Engineer: The target is a bacterial Type I restriction enzyme R protein N-terminal domain-containing protein.

Target sequence: MTLSTEDQVRDYAKEILGFDEIEENINQGTGQITTFNQLGFKEYSDKPDGWYLPKNMNDVAIILETKSEERDISKQIFIDELIKNIDIISSKYKKTIGILYNGKEIAIYKNKELIRVANKLQHMQ

Starting nanobody: QLQLVESGGGLVQAGGSMRLSCAASRNIDLALMGWHRQAPGKQRELVAKILLPFTSYADSVKGRFTISRDNTKNTVYLQMNSLKVEDTAVYYCAAGGFIGGFKYWGQGTQVTVSS

Predicted complex (target, then binder):
Amino acid sequence: MTLSTEDQVRDYAKEILGFDEIEENINQGTGQITTFNQLGFKEYSDKPDGWYLPKNMNDVAIILETKSEERDISKQIFIDELIKNIDIISSKYKKTIGILYNGKEIAIYKNKELIRVANKLQHMQ
Amino acid sequence: QLQLVESGGGLVQAGGSMRLSCAASRNIDLALMGWHRQAPGKQRELVAKILLPFTSYADSVKGRFTISRDNTKNTVYLQMNSLKVEDTAVYYCAAGGFIGGFKYWGQGTQVTVSS
Repeated sequence: MTLSTEDQVRDYAKEILGFDEIEENINQGTGQITTFNQLGFKEYSDKPDGWYLPKNMNDVAIILETKSEERDISKQIFIDELIKNIDIISSKYKKTIGILYNGKEIAIYKNKELIRVANKLQHMQ
Repeated sequence: QLQLVESGGGLVQAGGSMRLSCAASRNIDLALMGWHRQAPGKQRELVAKILLPFTSYADSVKGRFTISRDNTKNTVYLQMNSLKVEDTAVYYCAAGGFIGGFKYWGQGTQVTVSS
């Protein structure tokens, strides 16, 4: 498995989840240094690992947090990080999906409720 | 390569109901799935899409059509109620990655609504 670092996990999630596509009317990307303030959420210096932010605020917004492969994503401290990011984007979007991913397991939140845990991302290629 | 096969189309009277099915060759749990339709001489249009618990519908079908899926069968459904003649079209199942739009398309199934 070549997904041992958070950077590797983020790069793989970008490819598999489609964060690398350029779409009109959607601000999306991945990275380590983009703050929520830069994404239009005033005074938040927090930095999501991935974001999908439609111009239409009635559409679903998605936030991604990645951890290195050895991290247990069921730990509350990682969940709390994701929930904080969900709270930030909830100032603009009613429908949110949060994703917490470590290269082995994915946890998916509808708003702030865990709705899915899976052991492997499915590749559509 | 993901393969999508639609079924369930046919002839139906206005006011009637019909359910379309789309069988996928792979797990679709985290896939964007959708139904599009194309009437003769018209552009293909999105009818419904589903990503996890969230669904979205074209205004022309809201309240009449319901998209759903059964991940154990790798199948997506379109339940069409209160059908109108203007719903007549070829209906296509489509799939994409978690985000990023539809990349894979089925062959289509004809739905004909008679008055």

Analyst: All structures here are computed, and every effect on binding is a prediction drawn from them rather than a measurement.

Engineer: Numbering sequentially along each chain, what does D29E in the binder's CDR1 do?

Analyst: It is predicted to be harmless, with no gain, so the parent sequence stays. Binder Asp29 forms a salt bridge with target Arg116. Glutamate keeps the charge on a longer side chain, but the variant cannot be placed reliably, so the fate of that bridge is unknown.

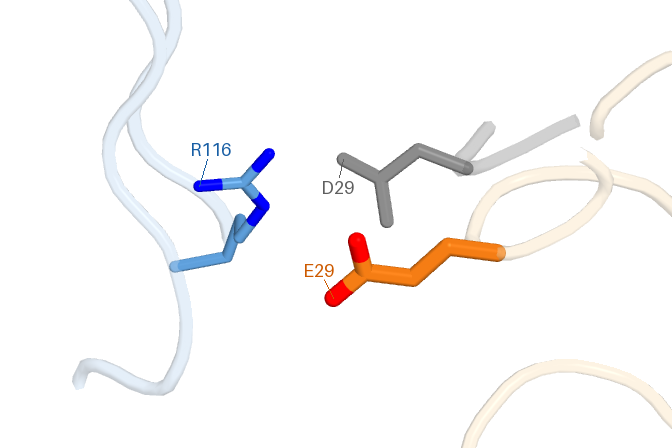
D29E is shown near target Arg116, with the old side chain gray, the new one orange and target residues blue. The close-ups each come from a single predicted structure, whose polar contacts are dashed; a bond that most other predictions lack is treated as absent in the text.

Engineer: What about F54S/Y104F, in CDR2 and CDR3?

Analyst: The modelled interface deteriorates, and both changes are dropped. Binder Phe54 rests against target Val60, Lys95, Ile97 and Lys110, while binder Tyr104 contacts target Met124 and hydrogen-bonds to its backbone. Serine gives up a broad nonpolar surface and phenylalanine lacks the hydroxyl. Either loss could matter, and the variant's pose is too uncertain to say more.

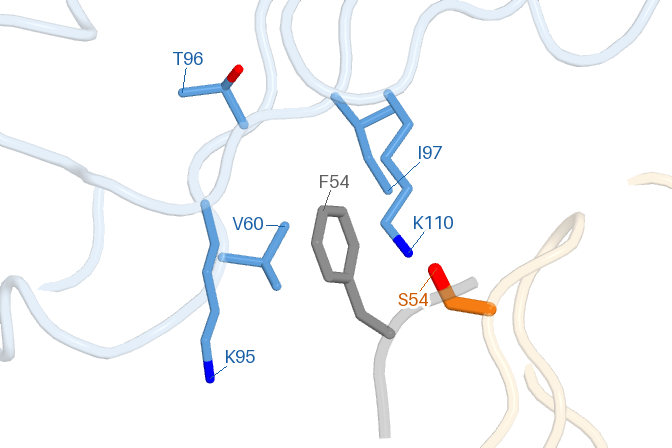
F54S is shown with target Val60, Lys95, Ile97 and Lys110.

Engineer: How does F98L/I99A in CDR3 fare?

Analyst: The modelled interface improves greatly, and this becomes the parent sequence. Binder Phe98 lies against target Leu17, Ile62, Ile97 and Ile99; Leu98 keeps only Leu17 but adds a backbone hydrogen bond to it. Binder Ala99 retains the isoleucine's backbone bond to target Leu17 and its contact with Phe19 and Tyr52, giving up Gly18 and Ile62.

The backbone of binder Gly100 now bonds to target Gly18 and Gln28, and binder Lys49 gains a salt bridge to target Asp59. Smaller side chains may let the loop settle against the target backbone, though neither change can be credited alone.

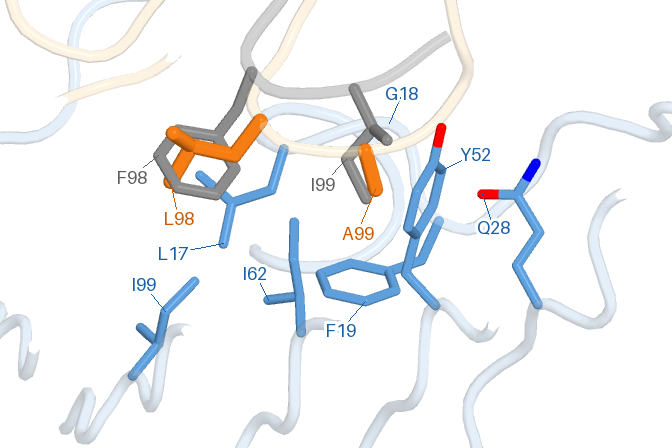
F98L/I99A is shown with target Leu17, Gly18, Phe19, Tyr52 and Ile62.

Engineer: And G101Y, further along that loop?

Analyst: That change is predicted to be harmful, so Gly101 stays. Its backbone hydrogen bond to target Glu23 gives way to tyrosine packing and bonding with target Glu21. Meanwhile binder Gly100 loses its bonds to target Gly18 and Gln28, and binder Lys103 leaves Glu21. The ring seems to make its contacts at its neighbours' expense.

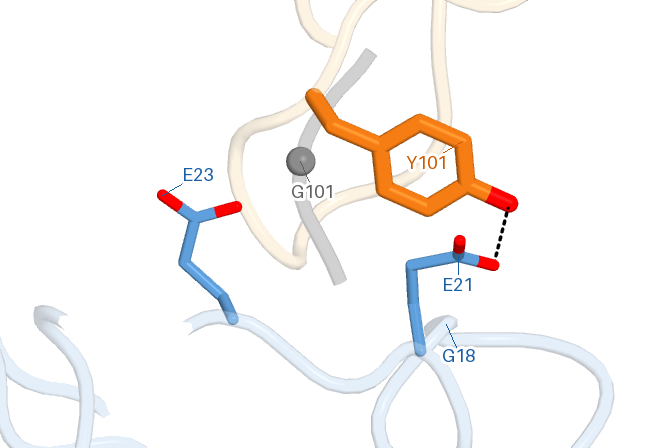
G101Y is shown beside target Gly18, Glu21 and Glu23.

Engineer: What happens with N27K in CDR1?

Analyst: The modelled interface holds steady, and the change is not adopted. Binder Asn27 only grazes target Gln122, and lysine just brushes target Met124. The added charge appears to find no partner.

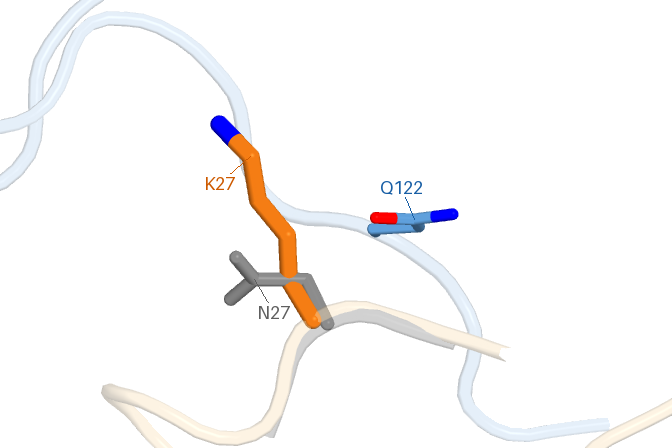
N27K is shown near target Gln122.

Engineer: What does L32R, also in CDR1, do?

Analyst: It is predicted to be very helpful and enters the parent sequence. Binder Leu32 has no consistent contact, whereas arginine lies against target Tyr52 and hydrogen-bonds to it. The backbone of binder Gly101 also gains a bond to target Glu21. Arginine's reach and flat, hydrogen-donating tip plausibly suit a tyrosine, which offers both a ring and a polar group.

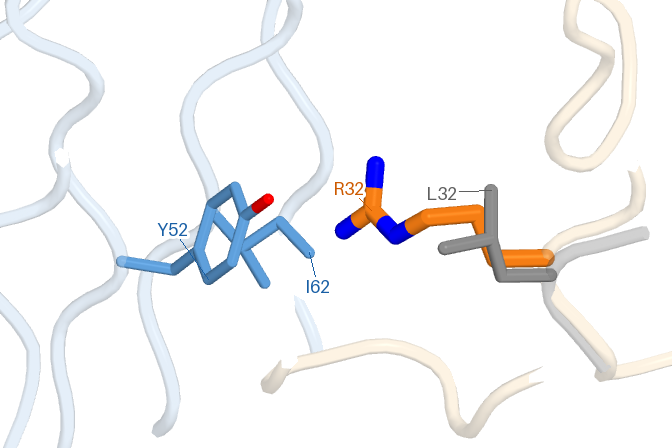
L32R is shown with target Tyr52 and Ile62.

Engineer: How about D29Y/G100L, spanning CDR1 and CDR3?

Analyst: The modelled interface deteriorates sharply, so neither is kept. Binder Tyr29 still touches target Arg116 but cannot make aspartate's salt bridge. Binder Leu100 trades glycine's backbone bonds to target Gly18 and Gln28 for packing against Leu17, Gly18 and Glu21.

Nearby, binder Leu98 reaches target Ile62 and binder Ala99 gains a backbone bond to target Phe19, while binder Lys103 loses target Glu21. The lost polar interactions may outweigh the gains, but this trial cannot separate the changes.

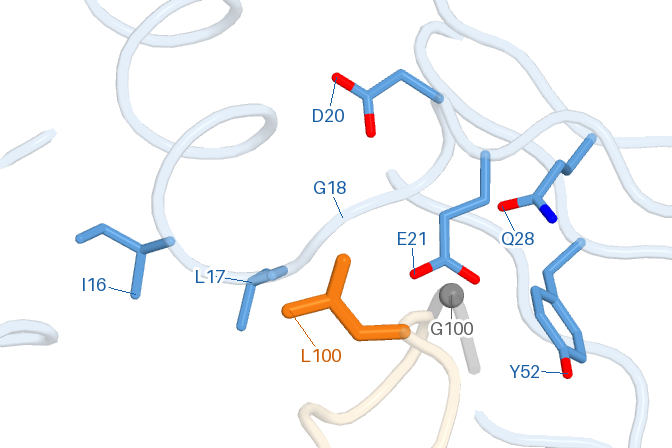
G100L is shown with target Leu17, Gly18, Glu21 and Gln28.

Engineer: What comes of R32Y in CDR1?

Analyst: It is predicted to be very harmful, and Arg32 remains. The binder's new tyrosine hardly meets target Tyr52, and the bond from binder Gly101 to target Glu21 disappears. A rigid ring apparently cannot reproduce the packing and hydrogen bond that flexible arginine achieves.

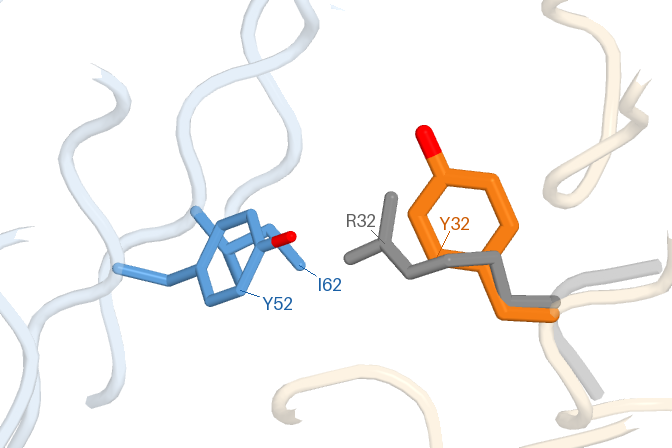
R32Y is shown beside target Tyr52 and Ile62.

Engineer: And K49T/Y104E, in CDR2 and CDR3?

Analyst: Together they are predicted to be harmful and are set aside. Short, neutral Thr49 loses the binder's salt bridge to target Asp59. Binder Tyr104 leans on target Gln125 in the parent sequence, but glutamate only skims it. Either loss could be responsible, and a bond gained from binder Arg26 to the backbone of target His123 does not compensate.

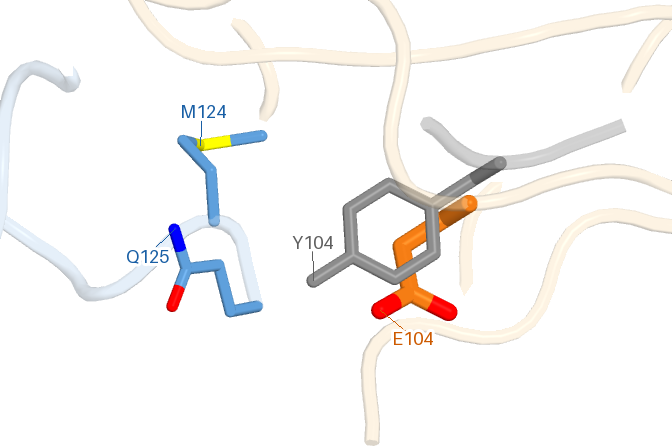
Y104E is shown with target Met124 and Gln125.

Engineer: What does N27S do in CDR1?

Analyst: It is predicted to be harmless but no better, so the parent sequence stands. Serine loses binder Asn27's faint contact with target Gln122. As with lysine, this suggests the position contributes little.

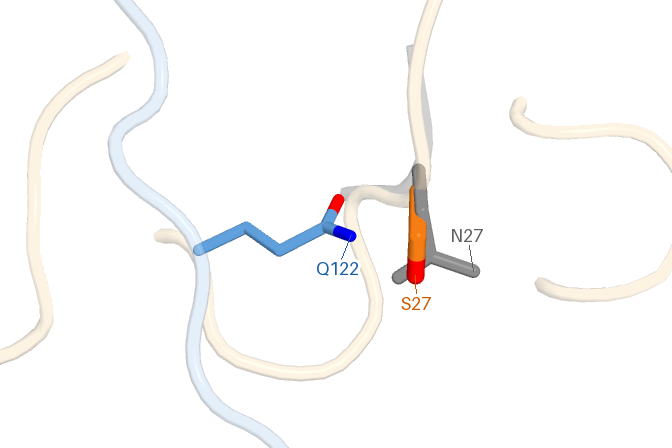
N27S is shown near target Gln122.

Engineer: How does A99V in CDR3 turn out?

Analyst: The modelled interface deteriorates severely, and alanine is retained. Valine keeps the contacts with target Gly18, Phe19 and Tyr52 and adds Ile62, but its backbone no longer bonds to target Leu17. Binder Gly100 also loses its bond to Gly18. Valine branches right beside the main chain, so it probably crowds the loop out of position.

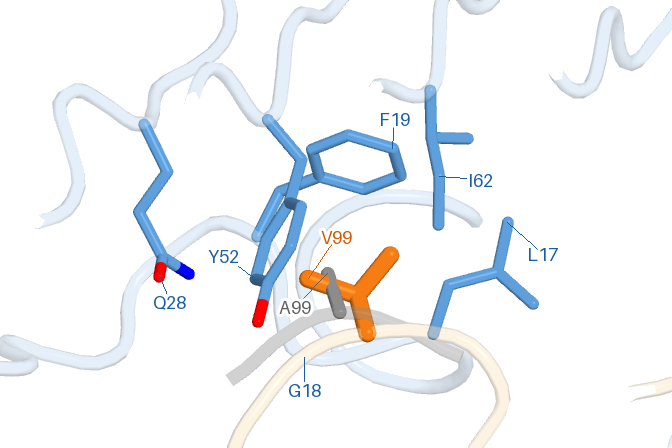
A99V is shown among target Leu17, Gly18, Phe19, Tyr52 and Ile62.

Engineer: What about R32K/A99T, in CDR1 and CDR3?

Analyst: The pair is predicted to be very harmful and is discarded. Binder Lys32 keeps the charge but scarcely reaches target Tyr52. Binder Thr99 preserves the backbone bond to target Leu17, adds side-chain bonds to the backbone from Leu17 to Phe19, and touches target Ile62.

Binder Leu51 gains target Val60, yet binder Gly100 again loses its bond to target Gly18. Threonine branches like valine, so crowding is plausible, but losing arginine could also explain the result.

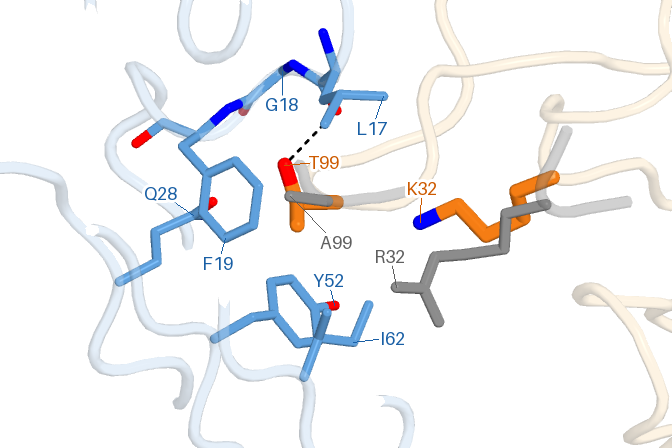
R32K/A99T is shown with target Leu17, Gly18, Phe19, Tyr52 and Ile62.

Engineer: What is the effect of G100Y in CDR3?

Analyst: On balance it is predicted to be harmless, though it is not carried forward. Tyrosine exchanges glycine's backbone bonds to target Gly18 and Gln28 for packing against Leu17 and Gly18. Binder Ala99 and Arg26 gain bonds to the backbones of target Phe19 and His123 respectively, while binder Arg32 loses its bond to target Tyr52.

The gains may offset the losses. It also suggests that neither the Gly18 bond nor the Tyr52 bond alone explains the earlier setbacks.

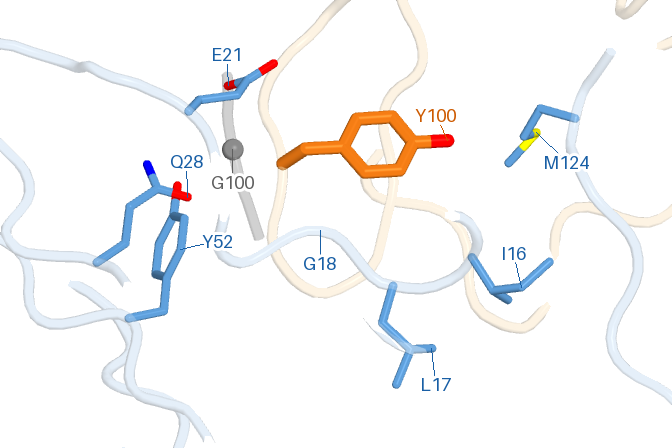
G100Y is shown with target Leu17, Gly18, Gln28 and Tyr52.

Engineer: And L30Q in CDR1?

Analyst: The modelled interface improves, and Gln30 joins the parent sequence. Binder Leu30 touches target Ile108. Glutamine instead lies along target Leu121 and Gln122, hydrogen-bonds to the backbone of Lys120 and Gln122, and bonds to Gln122 through its own backbone too. Binder Leu51 also picks up target Val60. The amide likely helps by satisfying backbone groups in this target loop, which leucine's side chain cannot do.

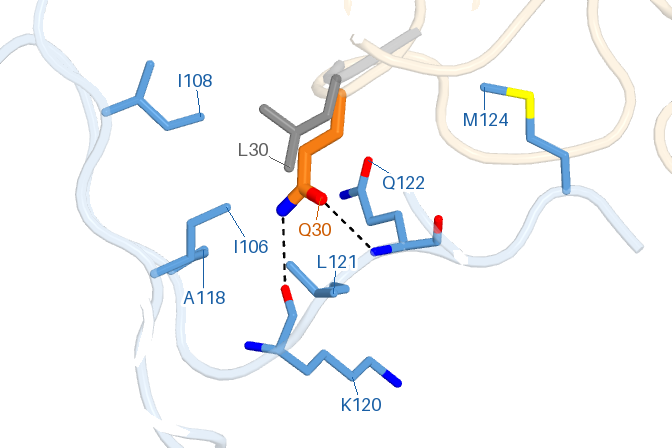
L30Q is shown with target Ile108, Lys120, Leu121 and Gln122.

Engineer: What happens with G97K in CDR3?

Analyst: This change is predicted to be helpful and is kept. Binder Gly97 only brushes target Leu17 and Met124. Lysine stretches along target Leu17 and Gly18 and bonds to the backbone of Glu15, near the end of a helix. A long nonpolar stem with an amine tip plausibly suits that spot.

The loop's other contacts shift as well. Binder Leu98 gains target Ile62, binder Ala99 bonds to target Gln28, and binder Lys103 forms a salt bridge with target Glu23. Binder Leu51, Leu98 and Ala99 lose packing against target Val60, Leu17 and Gly18 respectively.

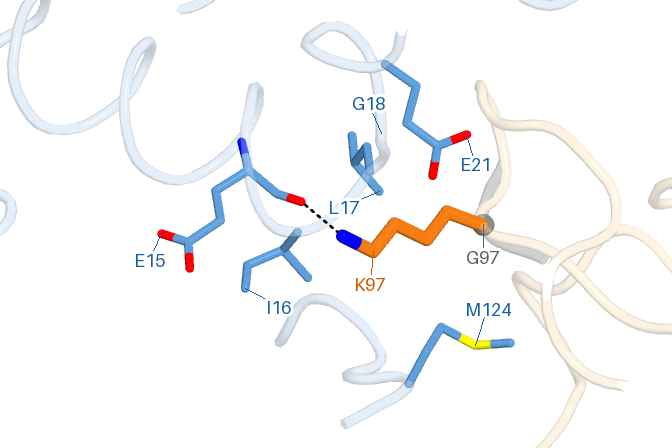
G97K is shown alongside target Glu15, Leu17, Gly18 and Met124.

Engineer: How does R26N in CDR1 fare?

Analyst: The modelled interface neither improves nor deteriorates appreciably, so Arg26 stays. The binder's arginine bonds to the backbone of target Gln125, whereas asparagine sits loosely by target His123, Met124 and Gln125. That bond at the chain's end seems dispensable.

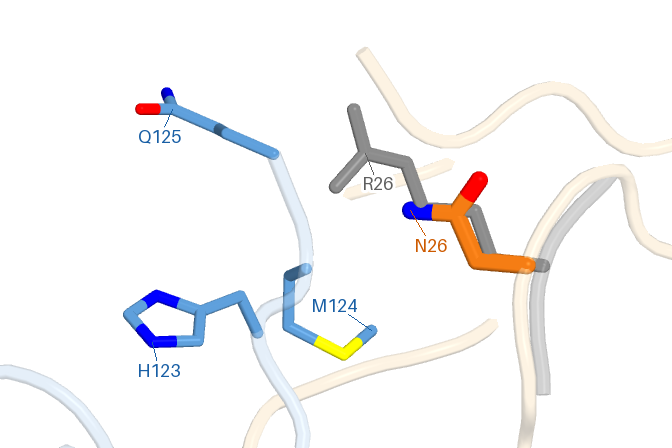
R26N is shown near target His123, Met124 and Gln125.

Engineer: Which design comes out best overall?

Analyst: The one carrying L30Q/L32R/G97K/F98L/I99A. Its interface is confidently modelled and is predicted to be far better than the starting one.

Final sequence: QLQLVESGGGLVQAGGSMRLSCAASRNIDQARMGWHRQAPGKQRELVAKILLPFTSYADSVKGRFTISRDNTKNTVYLQMNSLKVEDTAVYYCAAGKLAGGFKYWGQGTQVTVSS

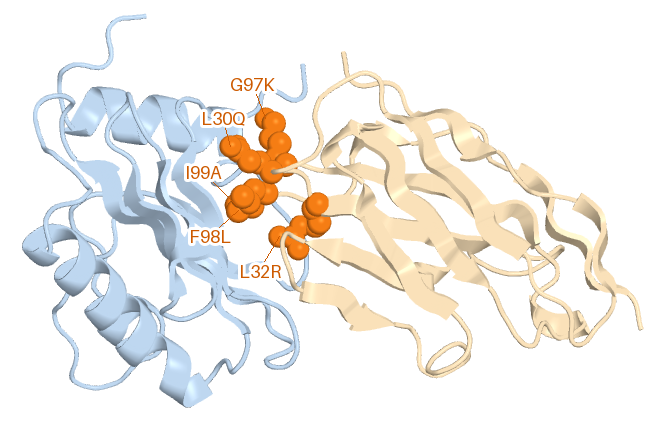
The final complex is shown with the target pale blue, the binder pale orange and side chains that differ from the start as orange spheres.

Engineer: So what does this target want from a binder?

Analyst: The predictions favor a CDR3 that fits closely along target Leu17 to Phe19. That means a small alanine at binder position 99, paired with Leu98, and a long Lys97 reaching the backbone of target Glu15. In CDR1 they favor arginine at 32 against target Tyr52, and glutamine at 30 for the target backbone around Gln122.

The favored design also keeps nonpolar binder Leu52, Pro53 and Phe54 over the target strands bearing Ile97, Ile108 and Lys110, and aromatic binder Tyr104 by target Met124 and Gln125. Binder Asp29, Lys49 and Lys103 pair with target Arg116, Asp59 and Glu23 respectively, although the separate value of these contacts is unresolved.

Binder positions 26 and 27 look tolerant, and 100 accepts tyrosine. The predictions argue against beta-branched residues at 99 and tyrosine at 32 or 101. Less certainly, because the changes come in pairs, they also disfavor lysine at 32, removing the charge at 29 or 49, and removing the ring at 54 or 104.